Reshaping a nanobody against Cas2

The target was the CRISPR-associated endoribonuclease Cas2 from a Thermoprotei archaeon: MLYLIIYDITEDKIRYRISQIIMDWGGERIQYSAFKIELEPEELNNLLLKLKTIIGHTRGRITAVPICAKDLEKIITLINNYNLPRKDIIL

The starting binder was a nanobody of 119 residues: QVQLVESGGGLVQAGGSLRLSCAASGSISSRNNMGWYRQAPGKQRELVAAIGPRGATDYADSVKGRFTISRDNAKNTVYLQMNSLKPGDTAVYYCNLWRFSPLRREEYWGQGTQVTVSS

The two are predicted to dock like this:
Amino acid sequence: MLYLIIYDITEDKIRYRISQIIMDWGGERIQYSAFKIELEPEELNNLLLKLKTIIGHTRGRITAVPICAKDLEKIITLINNYNLPRKDIIL
Amino acid sequence: QVQLVESGGGLVQAGGSLRLSCAASGSISSRNNMGWYRQAPGKQRELVAAIGPRGATDYADSVKGRFTISRDNAKNTVYLQMNSLKPGDTAVYYCNLWRFSPLRREEYWGQGTQVTVSS
Repeated sequence: MLYLIIYDITEDKIRYRISQIIMDWGGERIQYSAFKIELEPEELNNLLLKLKTIIGHTRGRITAVPICAKDLEKIITLINNYNLPRKDIIL
Repeated sequence: QVQLVESGGGLVQAGGSLRLSCAASGSISSRNNMGWYRQAPGKQRELVAAIGPRGATDYADSVKGRFTISRDNAKNTVYLQMNSLKPGDTAVYYCNLWRFSPLRREEYWGQGTQVTVSS
């Protein structure tokens, strides 16, 4: 199943670790704090379990939205003077 | 409704071991996560270890390699084996059961069990 993972994490080191973990699990970045990922529902639960441990008591929020491949292709993006970071550079 | 009952806390000397248990009863989902949190006086409650419904585990850095979480789904029970205990592990340990939910909290807590590690 395809998911959009969207997060808002205030502490930079924690935000960096979260992005690295999502990428390690096969996530593809679509915005600074948003990824798409293909996971079975149990795999998503395991990913969230790991992210919960990393967050600790840091203020933040992570949302996973299930989306079918057809609707994913219909996503509309406005880009204005913006480049995604390279895989090895974290924001 | 879900009820959680912890056991196995107590006083132990540094370097010792304890095994905590938490039995869950009531309307328990097959998709629940279980975990252990701890809270020392004057500190925030922190996640120590978590285990998914099919046995995936994760640990706080401070306890990794010393603590082991496990679960028995037939008994709806989660365990925390705590080895090489340090005075810094002294806290009230709380059992937690939850499901990730975007719109509603599906989370339950036990009353806690005291773990005291003397030097």

The site centered on a target helix carrying E42, N45, N46, L48, L49, K50, K52 and T53, with R17, W25 and the loop residue H57 nearby. It offered two hydrophobic leucines amid polar and charged side chains, and the nanobody met it with all three CDR loops and part of its framework. Numbering runs sequentially along each chain and follows no antibody scheme. Every structure and outcome here was predicted by computer, and none was checked in the lab.

Each design was built on the best one so far, called the working design. The first carried F100S, in CDR3, where the phenylalanine had rested against the target's N45, L48, L49 and K52. It was predicted to underperform the starting nanobody. No reliable pose emerged, but serine is small and polar and probably left the leucines uncovered.

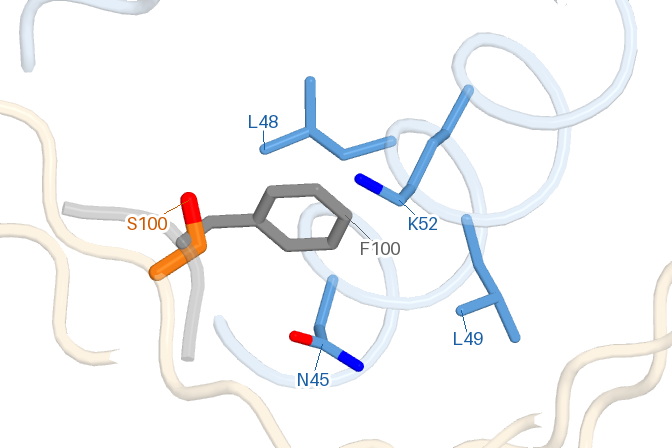
F100S laid onto the earlier pose, with the old side chain gray, the new one orange, and target N45, L48, L49 and K52 blue. Here and below, any dashes link polar atoms that lie close in one sampled model; the text counts only contacts that most of the models share.

Y59G+F100L changed the same phenylalanine along with a CDR2 tyrosine that grazed the target's T53. The pair was a predicted loss for binding, and the binder could not be placed with confidence. Leucine keeps the hydrophobic character without the broad, flat ring, though the glycine may also have contributed.

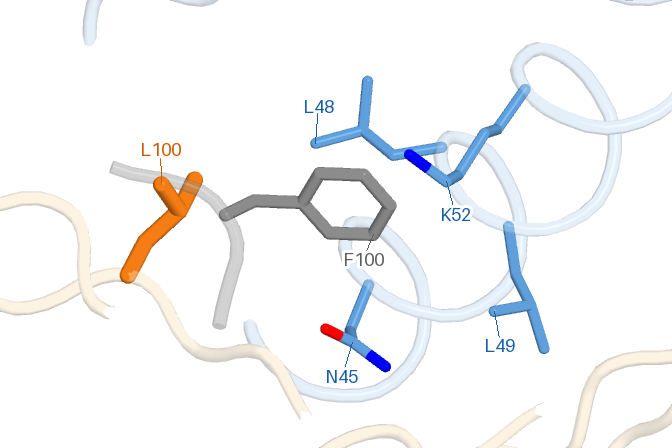
F100L laid onto the earlier pose, beside target N45, L48, L49 and K52.

In R31K+N33E+R54W, the binder's R31 had no lasting contact, its CDR1 neighbor N33 hydrogen-bonded to target N45 and touched L49, and R54 in CDR2 lay against target E42. When the trio was modeled, the complex was destabilized and its geometry uncertain. A charge beside L49 or the bulk of tryptophan could have been responsible.

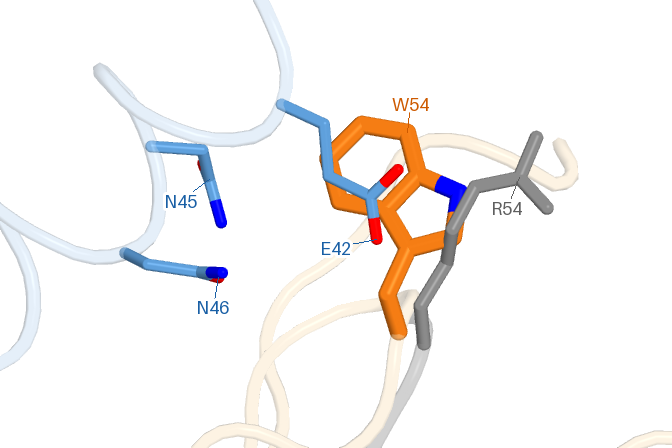
R54W laid onto the earlier pose, beside target E42, N45 and N46.

F100Y added just a hydroxyl to the ring covering the target's L48 and L49. The prediction put it behind the working design, with no dependable pose. A polar group may be hard to accommodate there, so being aromatic was apparently not enough.

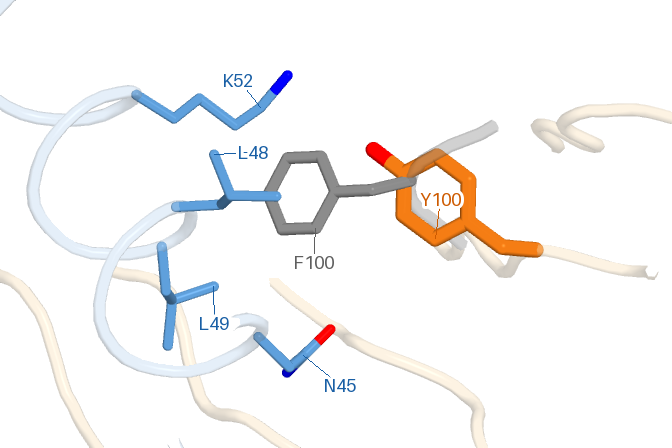
F100Y laid onto the earlier pose, beside target N45, L48, L49 and K52.

R31V+A56L replaced the uninvolved CDR1 arginine and a CDR2 alanine that touched the target's N46. This was a computed loss for binding. Without a trustworthy structure, the contacts could not explain it or assign it to either mutation.

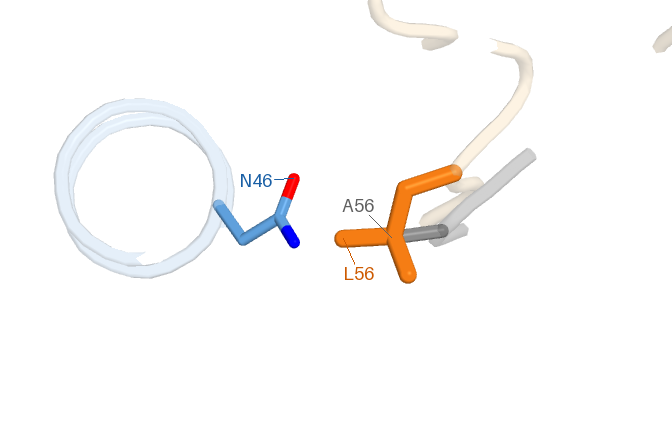
A56L beside target N46.

W98Y+F100I altered two CDR3 rings that both leaned on the target's L49 and K52. The modeled complex was less stable, and its arrangement was unclear. Shrinking both side chains plausibly removed too much nonpolar surface from the middle of the site.

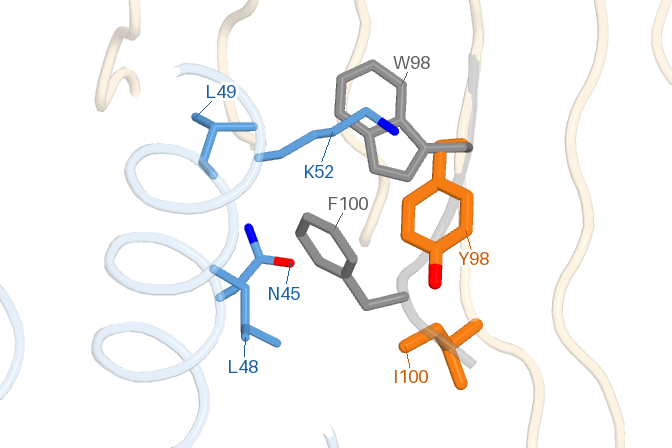
W98Y+F100I laid onto the earlier pose, beside target N45, L48, L49 and K52.

Y59N changed only the tyrosine that skimmed the target's T53. It was predicted to match the working design and was not kept. Asparagine touched T53 just as lightly, and a backbone hydrogen bond appeared between binder R45 and target H57. The ring at 59 seemed dispensable.

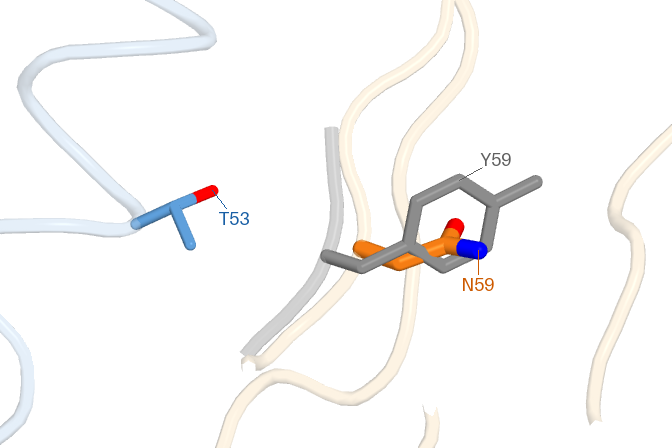
Y59N beside target T53.

I51F enlarged a CDR2 residue with only a glancing contact to the target's L49. It was a predicted loss for binding and gave no convincing pose. This position usually points into a nanobody's own core, so the ring may have disturbed the loop's support.

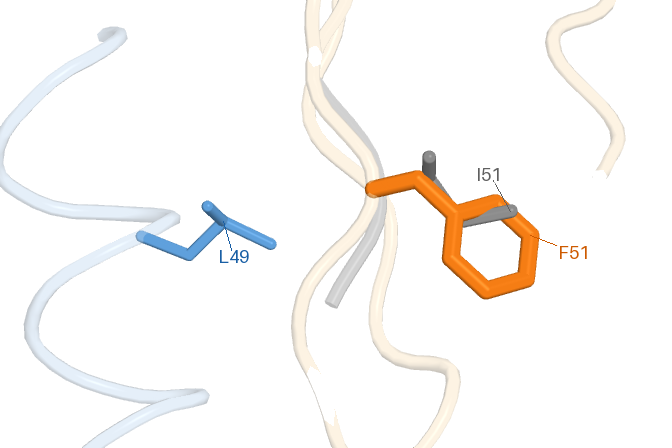
I51F laid onto the earlier pose, beside target L49.

R54S shortened the CDR2 arginine lying against the target's E42. When it was modeled, the complex was about as stable as before, and the mutation was set aside. Serine still touched E42 and also hydrogen-bonded to it, suggesting that a long, positive side chain was unnecessary.

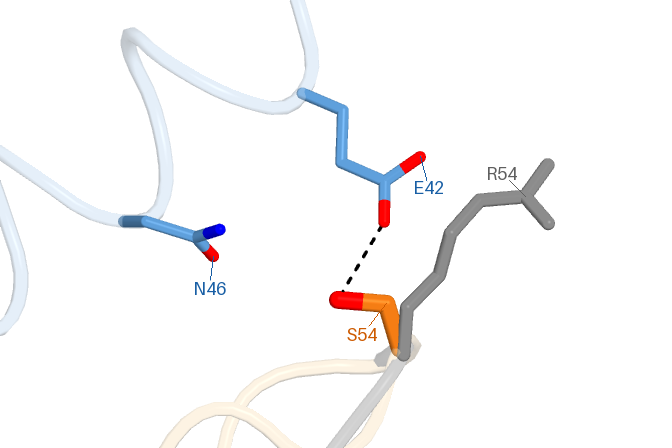
R54S beside target E42 and N46.

N33S+D58W changed two polar contacts. The binder's N33 hydrogen-bonded to target N45, while D58 in CDR2 formed a salt bridge with target K50 and a hydrogen bond with T53. The design was predicted to underperform, and its placement was unreliable. Serine may have been too short to reach N45, or tryptophan too large to sit against the helix.

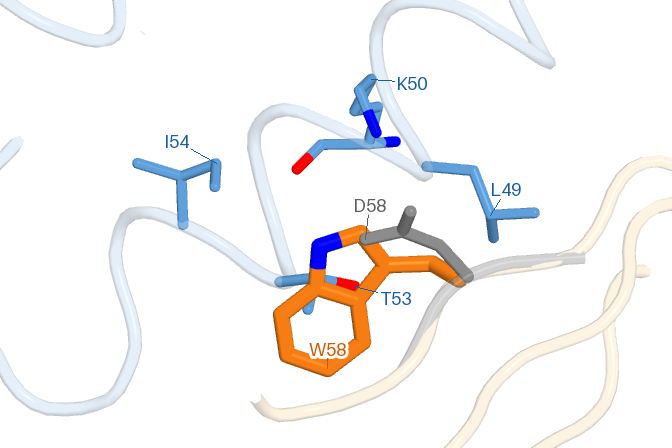
D58W laid onto the earlier pose, beside target L49, K50, T53 and I54.

R31I+N33L made two CDR1 positions hydrophobic, of which only N33 had steadily engaged the target, at N45 and L49. The result was a computed loss for binding, with no clear pose. Leucine's side chain cannot make the hydrogen bond to N45, a plausible cost, although position 31 changed too.

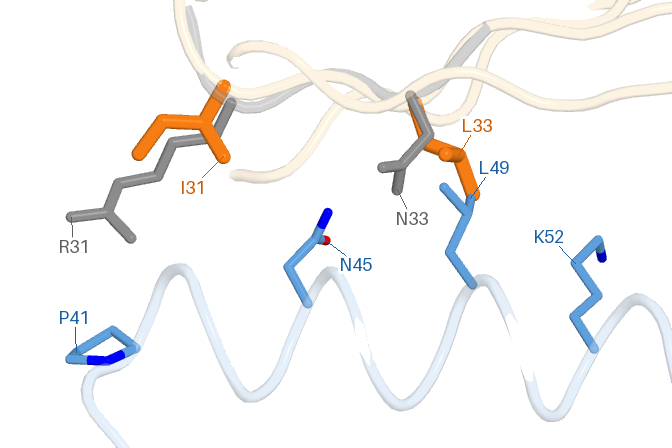
R31I+N33L laid onto the earlier pose, beside target P41, N45, L49 and K52.

W98F trimmed the CDR3 tryptophan that sat on the target's L49 and K52. The modeled stability was essentially unaffected, so tryptophan stayed. Phenylalanine reached both residues, which suggests that a single nonpolar ring could do the job.

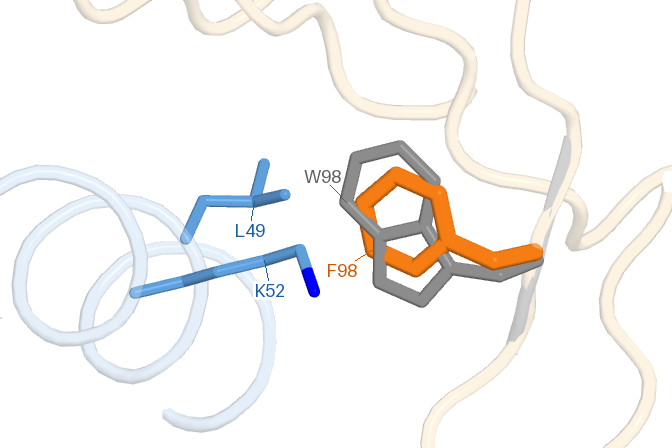
W98F beside target L49 and K52.

A56F put a ring in place of the CDR2 methyl group touching the target's N46. It was predicted to outperform the starting nanobody and became the working design. Phenylalanine kept the N46 contact and extended to target W25 and L49, probably covering hydrophobic surface beyond alanine's reach. Leucine had brought no gain here, perhaps because of its shape or because it came with R31V.

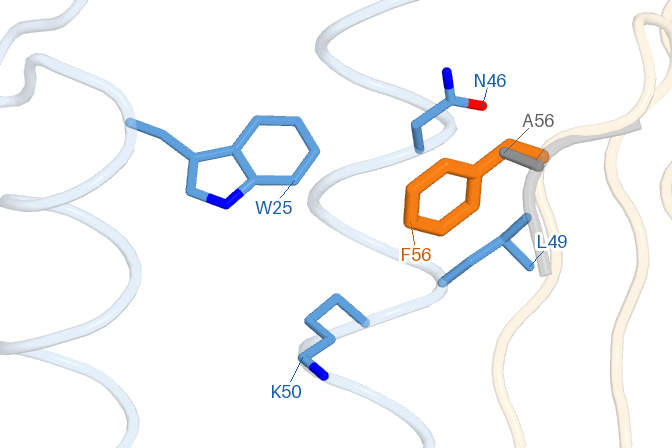
A56F beside target W25, N46, L49 and K50.

G55D+F56A+R99I took that ring away from the target's W25, N46 and L49 and changed two binder residues with no persistent contacts, one in CDR2 and one in CDR3. This was a large predicted loss for binding, and no reliable pose remained. Losing the ring likely explains part of it, while the other mutations may have altered the loops' shapes.

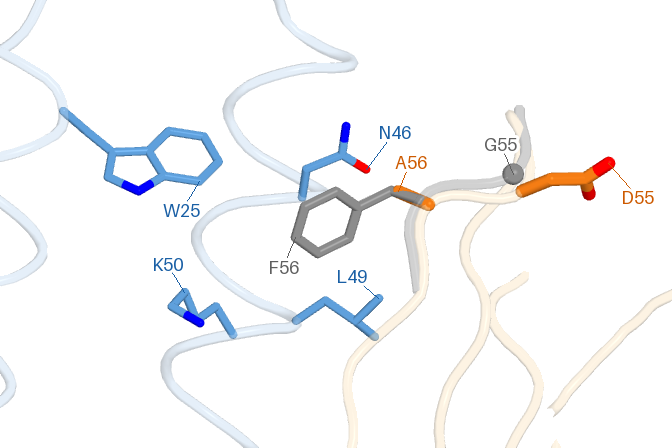
G55D+F56A beside target W25, N46, L49 and K50.

R54G+L103Y+R105I removed the side chain next to the target's E42 and replaced two CDR3 residues that had no steady hold on the target. When it was modeled, the complex was stabilized, and all three mutations joined A56F in the working design. G54 only brushed E42, Y103 remained unengaged, and I105 settled against target K52, which the binder's L47 no longer touched. Binder A50 also met target L49, and F56 reached target K50. Isoleucine suits the hydrocarbon stem of a lysine, and glycine may have let CDR2 sit closer, but no mutation could be credited alone.

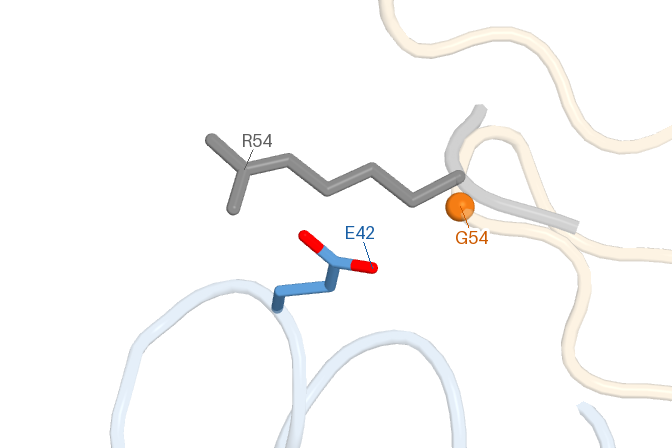
R54G beside target E42.

D58E+F100H lengthened the acid paired with the target's K50 and T53 and swapped the ring over its N45, L48, L49 and K52. It was predicted to underperform the working design. E58 kept the salt bridge and touched L49 and T53 but lost the hydrogen bond, while H100 retained only L48. Binder I105 left K52, and Y103 gained a backbone hydrogen bond with target R61. The smaller, more polar histidine looked the likelier cause, though it was not tried alone.

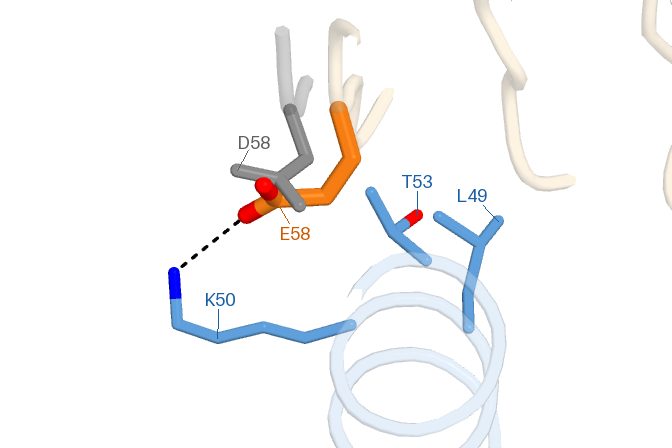
D58E beside target L49, K50 and T53.

W98F was then tried in the updated working design, where tryptophan still lay on the target's L49 and K52. It was predicted to be binding-neutral and was not adopted. Both contacts survived, again suggesting that either ring would serve, and the binder's K64 came near the similarly charged target K50.

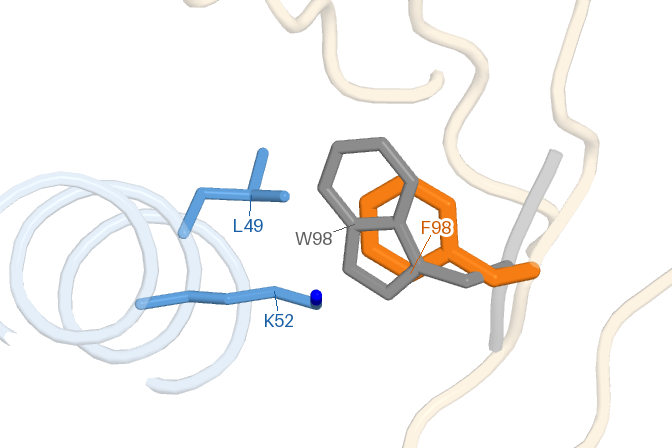
W98F beside target L49 and K52.

G52A+D58G added a methyl group to a CDR2 glycine that grazed the target's L49 and removed the acid bonded to its K50 and T53. The modeled complex was stabilized, and both mutations were carried forward. A52 lightly touched target N45, N46 and L49, and G58 skimmed L49 and T53. In the binder's framework, Q44 gained a hydrogen bond to target H57, E46 came against the same histidine, and L47 returned to target K52. Binder R45 lost its backbone bond to H57, and I105 lost K52. The nanobody may have reseated itself in a way that outweighed the missing salt bridge, though the two mutations were not separated.

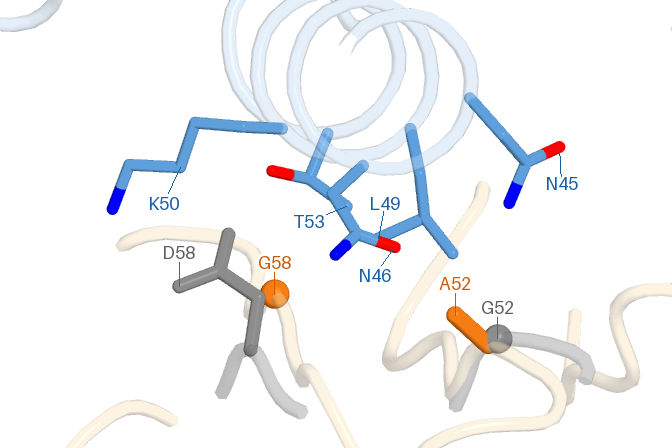
G52A+D58G beside target N45, N46, L49, K50 and T53.

G54K+F56Y+F100A changed the glycine near the target's E42, the ring on its W25, N46, L49 and K50, and the ring on its L48, L49 and K52. It was predicted to fall far behind the working design. K54 formed a salt bridge with E42 and Y56 kept the phenylalanine's partners, but A100 made no steady contact. Binder W98 reached L48 and E107 paired with K52, while E46 and L47 lost H57 and K52, respectively. Removing the ring at 100 was probably the main cost, and the new salt bridges did not make up for it.

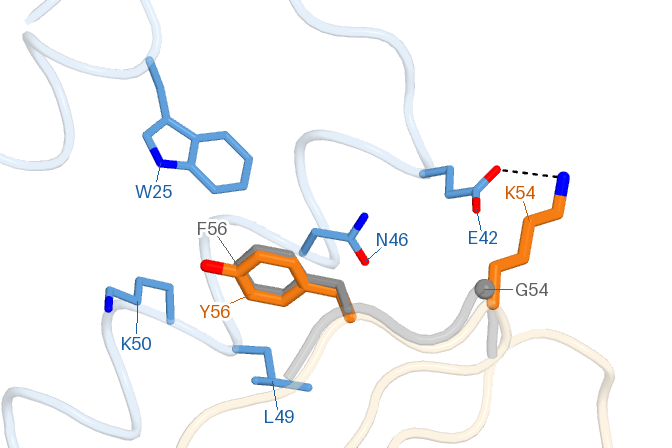
G54K+F56Y beside target W25, E42, N46, L49 and K50.

The best design overall carried G52A+R54G+A56F+D58G+L103Y+R105I. It fared far better than the start in the predictions, and its interface was modeled with moderate confidence.

Its sequence was: QVQLVESGGGLVQAGGSLRLSCAASGSISSRNNMGWYRQAPGKQRELVAAIAPGGFTGYADSVKGRFTISRDNAKNTVYLQMNSLKPGDTAVYYCNLWRFSPYRIEEYWGQGTQVTVSS

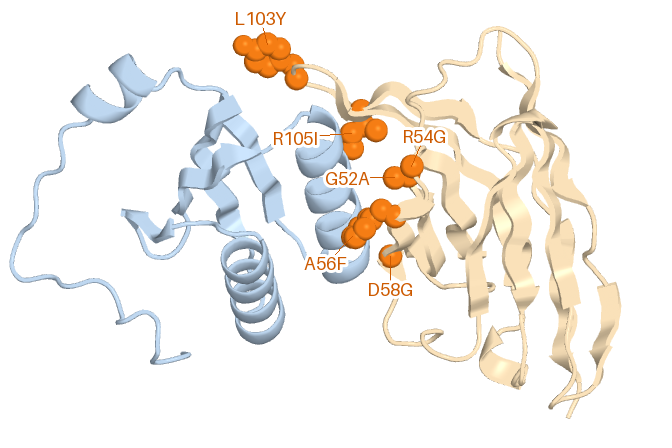
The final complex, with the target pale blue, the binder pale orange, and side chains that differ from the start shown as orange spheres.

The predictions favored a binder that covered the target's L48, L49 and W25 with nonpolar rings. Phenylalanine at binder position 56 was the only gain traced to a single mutation. Every design that replaced F100 did worse, including serine and tyrosine on their own, while position 98 accepted either tryptophan or phenylalanine. Around these rings, the best design had hydrogen bonds from binder N33, Y37 and Q44 to target N45, K52 and H57, respectively. Its L47 lay against target K52 and T53, and its D61 formed a salt bridge with target R17. The framework contacts were never tested by mutation, and N33 looked worth keeping, though it was changed only in combinations.

In CDR2, the predictions favored small residues at 52, 54 and 58 around F56, also mostly on the evidence of combined mutations. They argued against a ring at 51, against shrinking F100 or making it polar, and against relying on salt bridges to the target's E42 or K50 in place of hydrophobic contact with its helix.